# A helical minibinder against a DUF3024 protein

This site on a DUF3024 domain-containing protein from Bacteroidota posed a mixed chemical problem. It combined aromatic side chains, charges of both signs and a glycine-containing loop with exposed backbone. A binder had to cover nonpolar surface while giving partners to any polar groups it took out of water.

Target sequence: MTEGKTIDFTEAQIKQFVESKRPPVEIRNKVDIGYTYNNNVLEIFEMRPRWNNPSEFIQSPIAKARYVKSKELWKLYWKRASGKWEAYDTETDIKGADQMLKVIGEDKYGCFWG

Starting binder, 71 residues: QNYDFDLGNPRDFAIFLKYLDRARYALKHGEEVSQEDIDILYAFYRDFEQEPYPPYASDYNRLKRILRKLQ

Predicted starting complex, target first:
């Protein structure tokens, strides 16, 4: 087996980005930011207590990003109030994870954080 | 014109999310948001200002960011 190049630098970038979006530690029991990253799909979500059962947390989607291997590009999606993921088509040719995270973080139109 | 919303009520919170979503869509597509929708968003903003709650602090910040973009 070769060296430890199985470290996923993309996930390291994602983790650092998400950490930068988390609220102060003292309110994380009331609202927090998390993610899942597997199979080239990133989902970023907000977590908050369920209003009728505060011991349970619910996840509210913020952004989805899929790396399309055949095109070597990231496709972004934002969540509509209908519950559907809608393509974020104002940015194309997103080749790197750094670019993908920058688009989500800058949130030009308020679709992710606004 | 005085909207009596309670964001702890899931029905009122769903209405808030619907109006926020419409504003986001309009901003992304370069479309104007109706004055009626803007008035409703400001009504939610005034309700937040009177009773900001930690569980809804992120929603308040989202609303503030959207209103700034609409100005």
């Amino acid at each position: 087996m070769t060296e430890g190049k199985t470290i996923d630098f993309t996930e390291a970038q994602i983790k650092q980005f998400v950490e930068s979006k988390r609220p102060p530690v003292e309110i994380r029991n009331k609202v927090d930011i998390g993610y899942t990253y597997n199979n080239n799909v990133l989902e970023i979500f907000e977590m908050r207590p369920r209003w009728n059962n505060p011991s349970e947390f619910i996840q509210s989607p913020i952004a989805k990003a899929r790396y399309v291997k055949s095109k070597e590009l990231w496709k972004l999606y934002w969540k509509r109030a209908s519950g559907k993921w809608e393509a974020y088509d104002t940015e194309t040719d997103i080749k790197g994870a750094d670019q993908m995270l920058k688009v989500i973080g800058e949130d030009k139109y308020g679709c992710f954080w606004g | 014109q005085n909207y009596d919303f309670d964001l702890g009520n899931p029905r009122d919170f769903a209405i808030f999310l619907k109006y926020l979503d419409r504003a986001r869509y309009a901003l992304k597509h370069g479309e104007e948001v109706s004055q009626e929708d803007i008035d409703i968003l400001y009504a939610f903003y005034r309700d937040f200002e009177q009773e900001p709650y930690p569980p809804y602090a992120s929603d308040y910040n989202r609303l503030k960011r959207i209103l700034r973009k609409l100005q």

All structures and outcomes here were computed, with predicted complexes scored at their interface, and none was measured.

The binder initially met the target through helices 1 and 3. Each mutant was made from, and compared with, the best design so far, called the parent sequence. All substitutions were in the binder.

## The flanks at target Arg80 and Glu46

D21N, Y25L and R62K together gave a much lower predicted affinity. In the parent sequence, Asp21 formed a salt bridge with target Arg80 and a hydrogen bond to the Ala81 backbone, Tyr25 lay against target Trp78 and Arg80, and Arg62 paired with target Glu46. Removing a charge and an aromatic ring beside Arg80 may have been costly, but the mutant could not be placed reliably on the target.

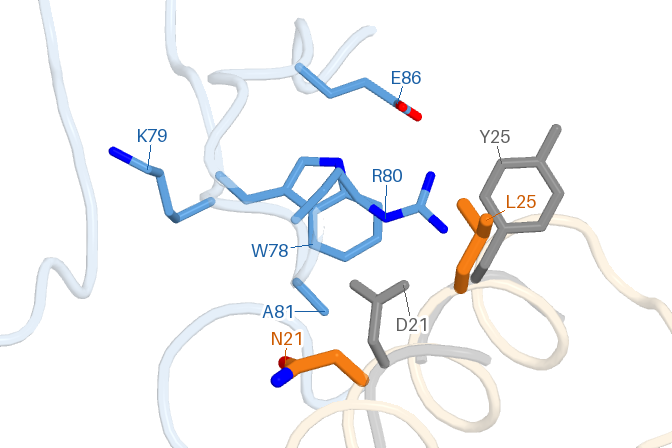
D21N and Y25L laid onto the parent's pose near target Trp78, Arg80 and Ala81, with old side chains gray, new ones orange and target residues blue. Only one of the repeated predictions is pictured each time, with dashes for its possible hydrogen bonds; the description keeps to bonds found in a majority of the models.

The Y25F and H29L mutant was far inferior by the score. Phenylalanine kept the ring of Tyr25 without its hydroxyl, while leucine replaced a histidine that grazed target Glu86. Both changes removed polar groups near charged target residues, a possible cause, though no dependable pose emerged to check it.

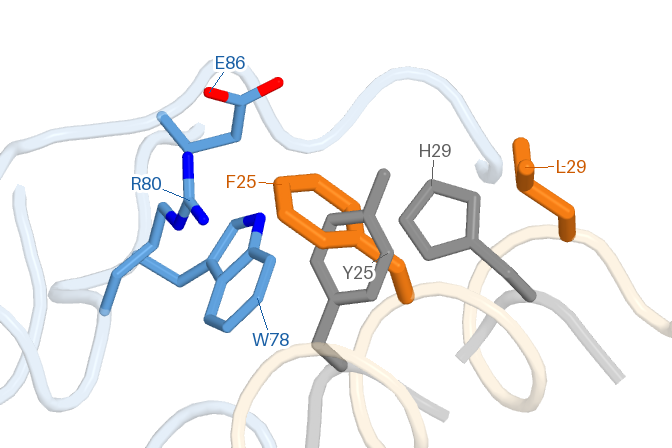
Y25F and H29L beside target Trp78, Arg80 and Glu86.

Combining L17M, Y25F and R62H lowered predicted affinity sharply and left the binding mode uncertain. Leu17 had only brushed target Ala81. Histidine, short and mostly neutral, was probably a poor stand-in for Arg62 opposite target Glu46, but the repeated Y25F could also have been responsible.

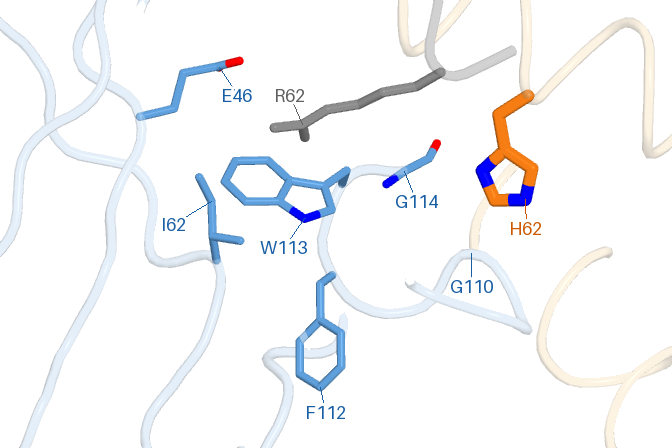
R62H near target Glu46, Trp113 and Gly114.

R62M with I66Q also scored far below the parent sequence, with no trustworthy pose. Methionine could not reproduce the salt bridge from Arg62 to target Glu46. Glutamine put a polar amide where Ile66 had covered target Gly110 and Gly114, whose lack of side chains lets a nonpolar group approach closely.

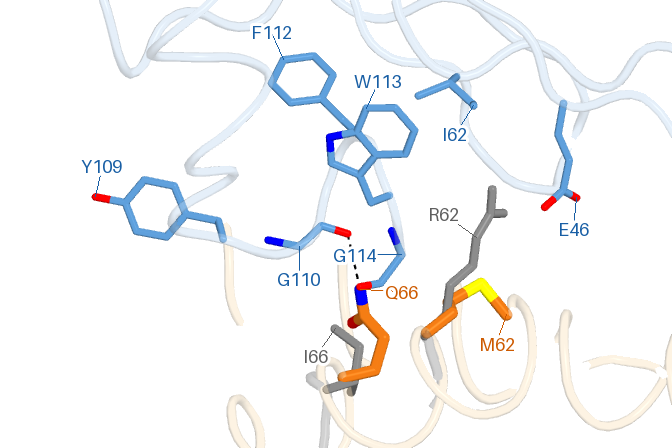
R62M and I66Q with target Glu46, Gly110 and Gly114.

## The target loop from Asp107 to Gly114

For F13L with R24Q, predicted affinity was much lower. Phe13 had hardly reached target Arg48, whereas Arg24 lay across target Trp78, Gly110 and Cys111 and hydrogen-bonded to the backbone of Gly110 and Gly114. A shorter, neutral glutamine may have suited these carbonyls less well, although the mutant's own contacts were unresolved.

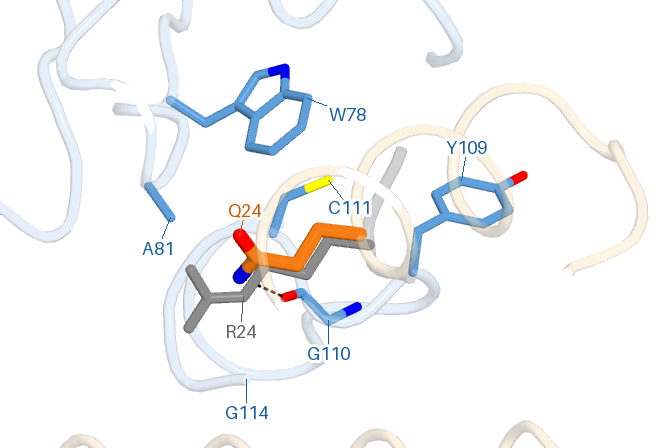
R24Q among target Trp78, Gly110, Cys111 and Gly114.

F13W, R24K and L27G made a mutant far inferior by the score, again without a credible pose. Lysine kept the charge of Arg24 but offered fewer hydrogen-bond donors. Phe13 and Leu27 had been marginal contacts, the latter with target Tyr109, yet glycine in helix 1 could have destabilized the binder itself.

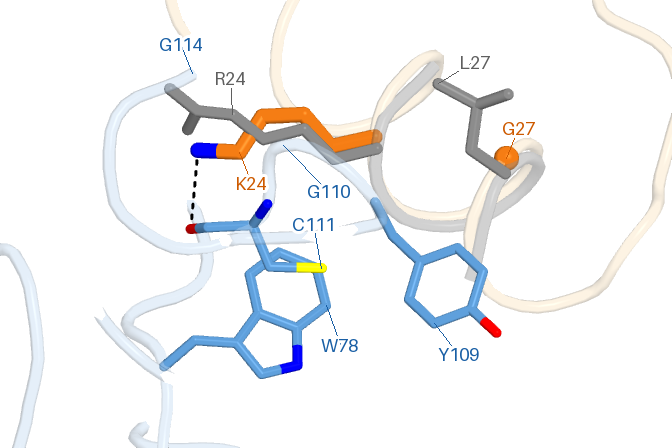
R24K and L27G near target Trp78, Tyr109 and Gly110.

Predicted affinity fell steeply with R24E and D59N. The first put a negative charge by the backbone carbonyls that had accepted hydrogen bonds from Arg24. The second neutralized Asp59, which had paired with target Arg48 while also sitting near the like charge of Glu46. Either could explain why no reliable complex was modelled.

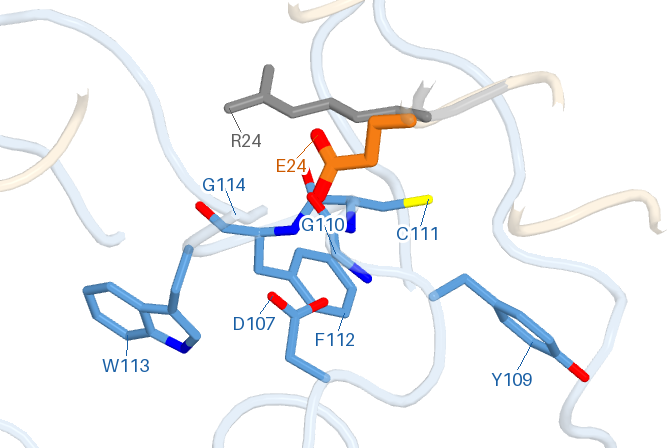
R24E laid onto the parent's pose near target Gly110, Cys111 and Gly114.

L20S with L27R was inferior by the score. Ser20 lost the faint contact of Leu20 with target Gly114, while Arg27 rested on target Tyr109 and hydrogen-bonded to its backbone. Binder Arg65 also gained a bond to the Gly114 backbone. However, Arg24 lost its bond to target Gly110, Arg62 its salt bridge to Glu46, and Lys69 its packing on Tyr109. The new contacts apparently did not repay those displaced.

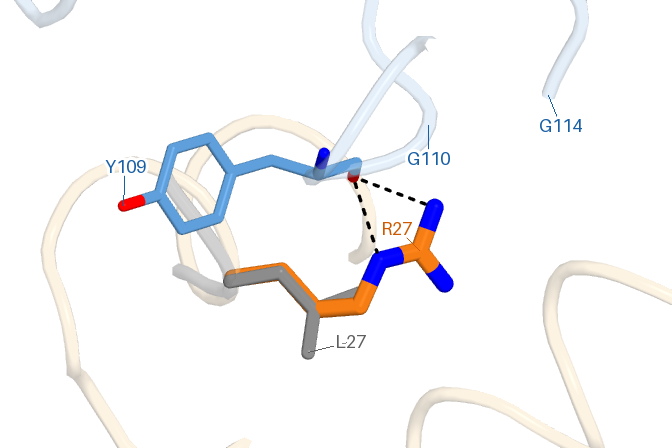
L27R beside target Tyr109 and Gly110.

The I66Q and K69Q mutant had a far lower predicted affinity and no well-defined pose. Besides making position 66 polar again, it shortened and neutralized Lys69, which had stretched over target Tyr109 and Gly110 to bond with the Lys108 backbone. Both changes plausibly loosened the hold of helix 3 on the loop.

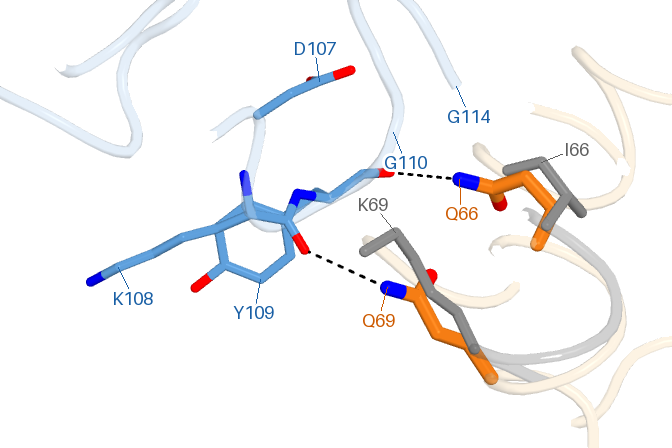
I66Q and K69Q along target Lys108, Tyr109, Gly110 and Gly114.

Together, R24L, K28R and Y56K were far inferior by the score. Leucine could not donate the hydrogen bonds of Arg24. Arginine brought a broad polar head to the patch of target Trp78, Tyr88, Thr90, Tyr109 and Cys111 where Lys28 had lain. Tyr56 had made no consistent contact. Without a reliable pose, these effects could not be separated.

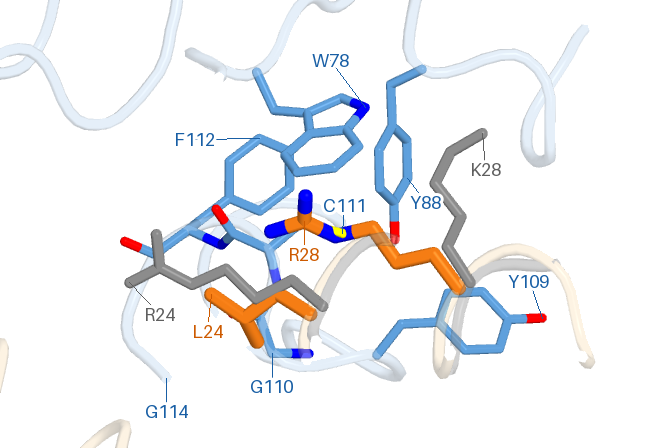
K28R and R24L laid onto the parent's pose near target Trp78, Tyr88, Tyr109 and Gly110.

Pairing R24L with R65A likewise produced a large drop in predicted affinity and an uncertain pose. Arg65 had lain on target Trp113 and Gly114 and bonded to the Trp113 backbone, so two positively charged donors to the loop were removed at once. The starting design remained the parent sequence.

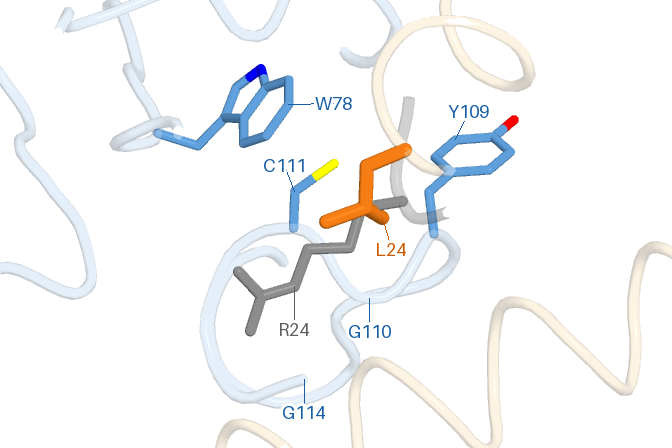
R24L near target Trp78, Gly110 and Cys111.

## The charged pair at target Glu46 and Arg48

With P55G and R62K, predicted affinity was higher, and this mutant became the parent sequence. Gly55 only skimmed target Arg48, losing the backbone hydrogen bond that Pro55 had made. Lys62 kept the salt bridge to target Glu46, but gave up packing on Trp113 and Gly114 and approached the like charge of Arg48. Binder Lys69 gained a bond to the Gly114 backbone. These contacts did not readily explain the gain. They did show that lysine could serve at position 62, which cast suspicion on the accompanying D21N and Y25L in the first mutant.

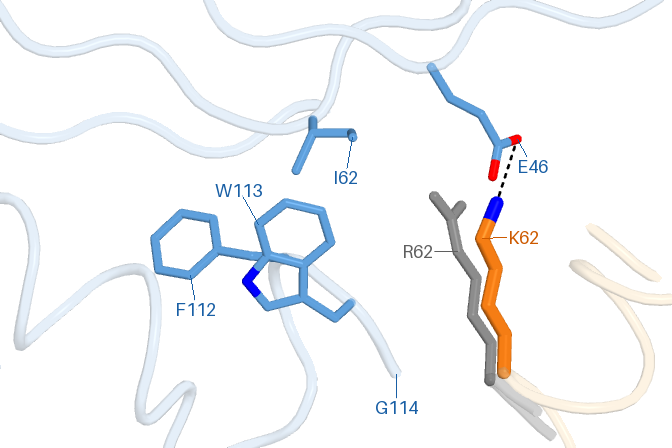
Binder R62K near target Glu46, Trp113 and Gly114.

## The aromatic patch and the binder's periphery

L27M, K28R and K69E yielded a mutant far inferior by the score that could not be placed with confidence. Leu27 had been only a light contact, but Lys28 filled the aromatic patch and, in this parent, also paired with target Asp89. Arginine may have fitted there poorly, and glutamate at position 69 could not donate the hydrogen bond that lysine made to the loop backbone.

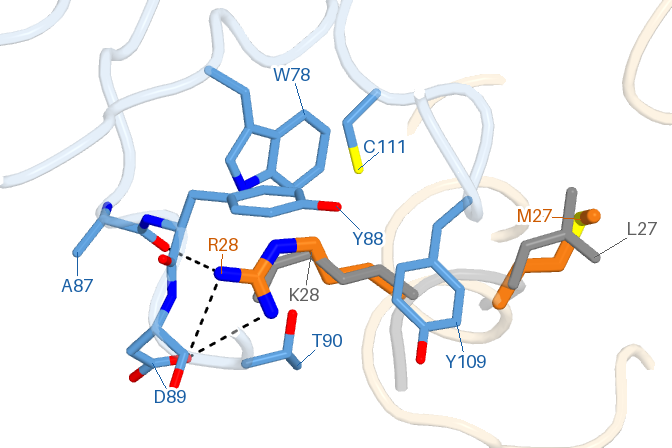
K28R and L27M near target Trp78, Tyr88, Asp89 and Tyr109.

R24K, K28F and P54E raised predicted affinity, and all three were carried forward. Phe28 gave up the salt bridge to target Asp89 but contacted the same five patch residues, Trp78, Tyr88, Thr90, Tyr109 and Cys111, where a nonpolar ring was plausibly a better match. Lys24 lost the hydrogen bond to target Gly110, kept the packing and extended it to Gly114. Glu54 reached target Lys30, which Pro54 had not steadily touched in this parent.

Elsewhere, binder His29 gained a hydrogen bond to target Glu86, Tyr25 shifted from Trp78 toward Glu86, and Lys62 settled on Gly114 as Arg65 and Lys69 lost contacts there. No single substitution could be credited, though R24K was evidently tolerated in this setting.

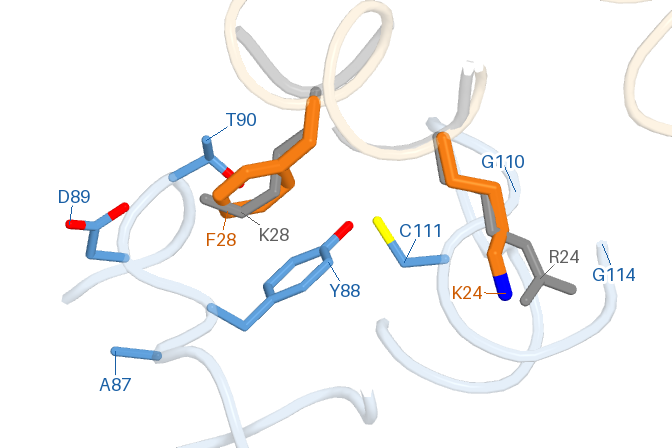
K28F and R24K with target Tyr88, Thr90, Gly110 and Cys111.

The E31K and D47A mutant was superior by the score and became the parent sequence. Neither position 31, in a binder loop, nor position 47, in helix 2, touched the target consistently before or after. Tyr25 lost its packing on target Glu86, and Glu54 its packing on Lys30, so contacts did not account for the result. A more positive net charge or an effect on the binder's fold might have contributed.

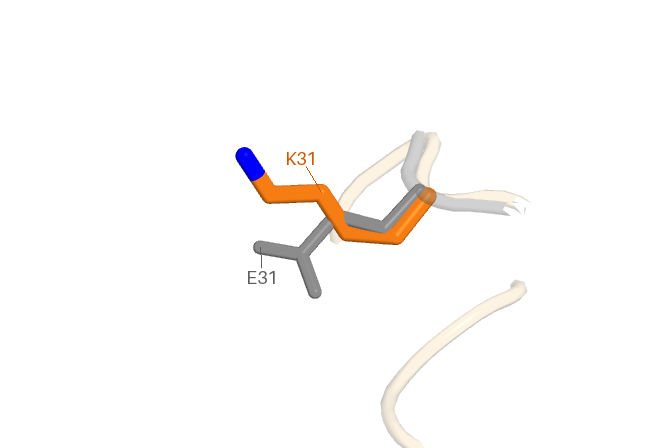
E31K, with no target residue close enough to be drawn.

K24N with Y25W brought a large fall in predicted affinity. Asn24 hydrogen-bonded to the target Gly110 backbone but no longer reached Trp78, Cys111 or Gly114. Trp25 added contact with target Trp78 to that with Arg80. Helix 3 gained contacts with target Arg48 and Trp113, but binder Ile66 came off Gly110 and Lys69 off Tyr109. Reduced coverage of the loop seemed to outweigh the gains.

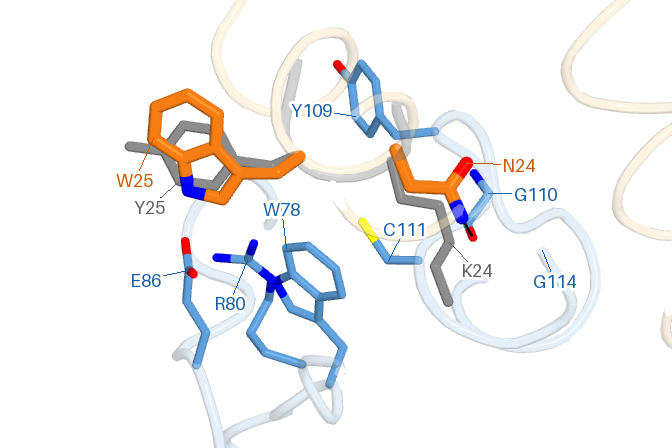
K24N and Y25W near target Trp78, Arg80 and Gly110.

L20M, F28Y and K69E were far inferior by the score. Tyr28 made hydrogen bonds to the backbone of target Ala87 and Asp89 but lost contact with Trp78, and Met20 only grazed Gly114, where Leu20 had packed. Glu69 scarcely met target Lys108, whereas Lys69 had bonded to the Asp107 and Lys108 backbone and covered Tyr109 and Gly110. Binder His29 and Ile66 also lost contacts with target Glu86 and Gly110, respectively. Charge reversal beside backbone carbonyls was a likely contributor, but it was not tested alone.

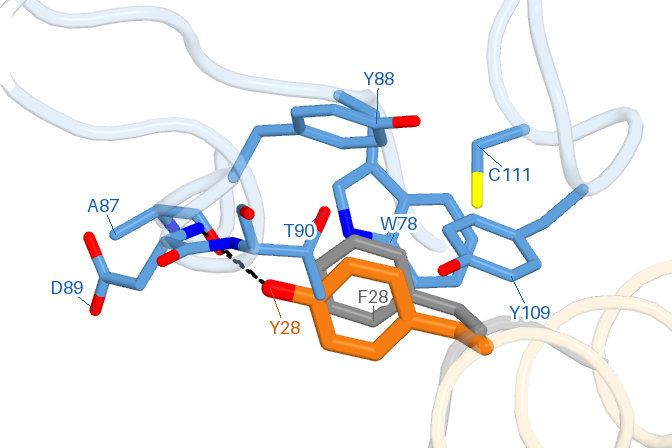
F28Y among target Trp78, Ala87, Tyr88 and Asp89.

## The resulting interface

The best design carried R24K, K28F, E31K, D47A, P54E, P55G and R62K. Its predicted affinity was much higher than that of the starting binder, and its interface was modelled with confidence.

Final sequence: QNYDFDLGNPRDFAIFLKYLDRAKYALFHGKEVSQEDIDILYAFYRAFEQEPYEGYASDYNKLKRILRKLQ

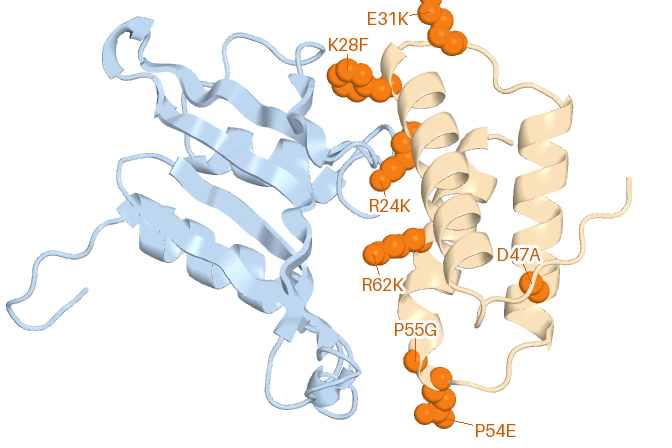
The final complex, with the target pale blue, the binder pale orange and side chains that differ from the start shown as orange spheres.

Because substitutions always came in groups, preferences at single positions remained inferences. On helix 1, the predictions favored phenylalanine at 28 in the target's aromatic patch and a long, positive side chain at 24 across target Trp78, Gly110 and Cys111. Asp21 and Tyr25 stayed against target Arg80, His29 bonded to Glu86, and Leu20 and Leu27 lay on Gly114 and Tyr109.

On helix 3, they favored nonpolar Ile66 over the target's loop glycines, with Arg65 and Lys69 donating hydrogen bonds to the loop backbone. Complementary charges completed the final model: binder Lys62 with target Glu46, Asp59 with Arg48 and, less consistently across models, Glu54 with Lys30.

The predictions disfavored mutants with neutral or acidic residues at 24 or 69, glutamine at 66, arginine or tyrosine at 28, loss of the charge at 62, or any of the tested replacements for Tyr25. Above all, they argued against gaining a hydrogen bond at the expense of packing on the target's aromatic patch and loop.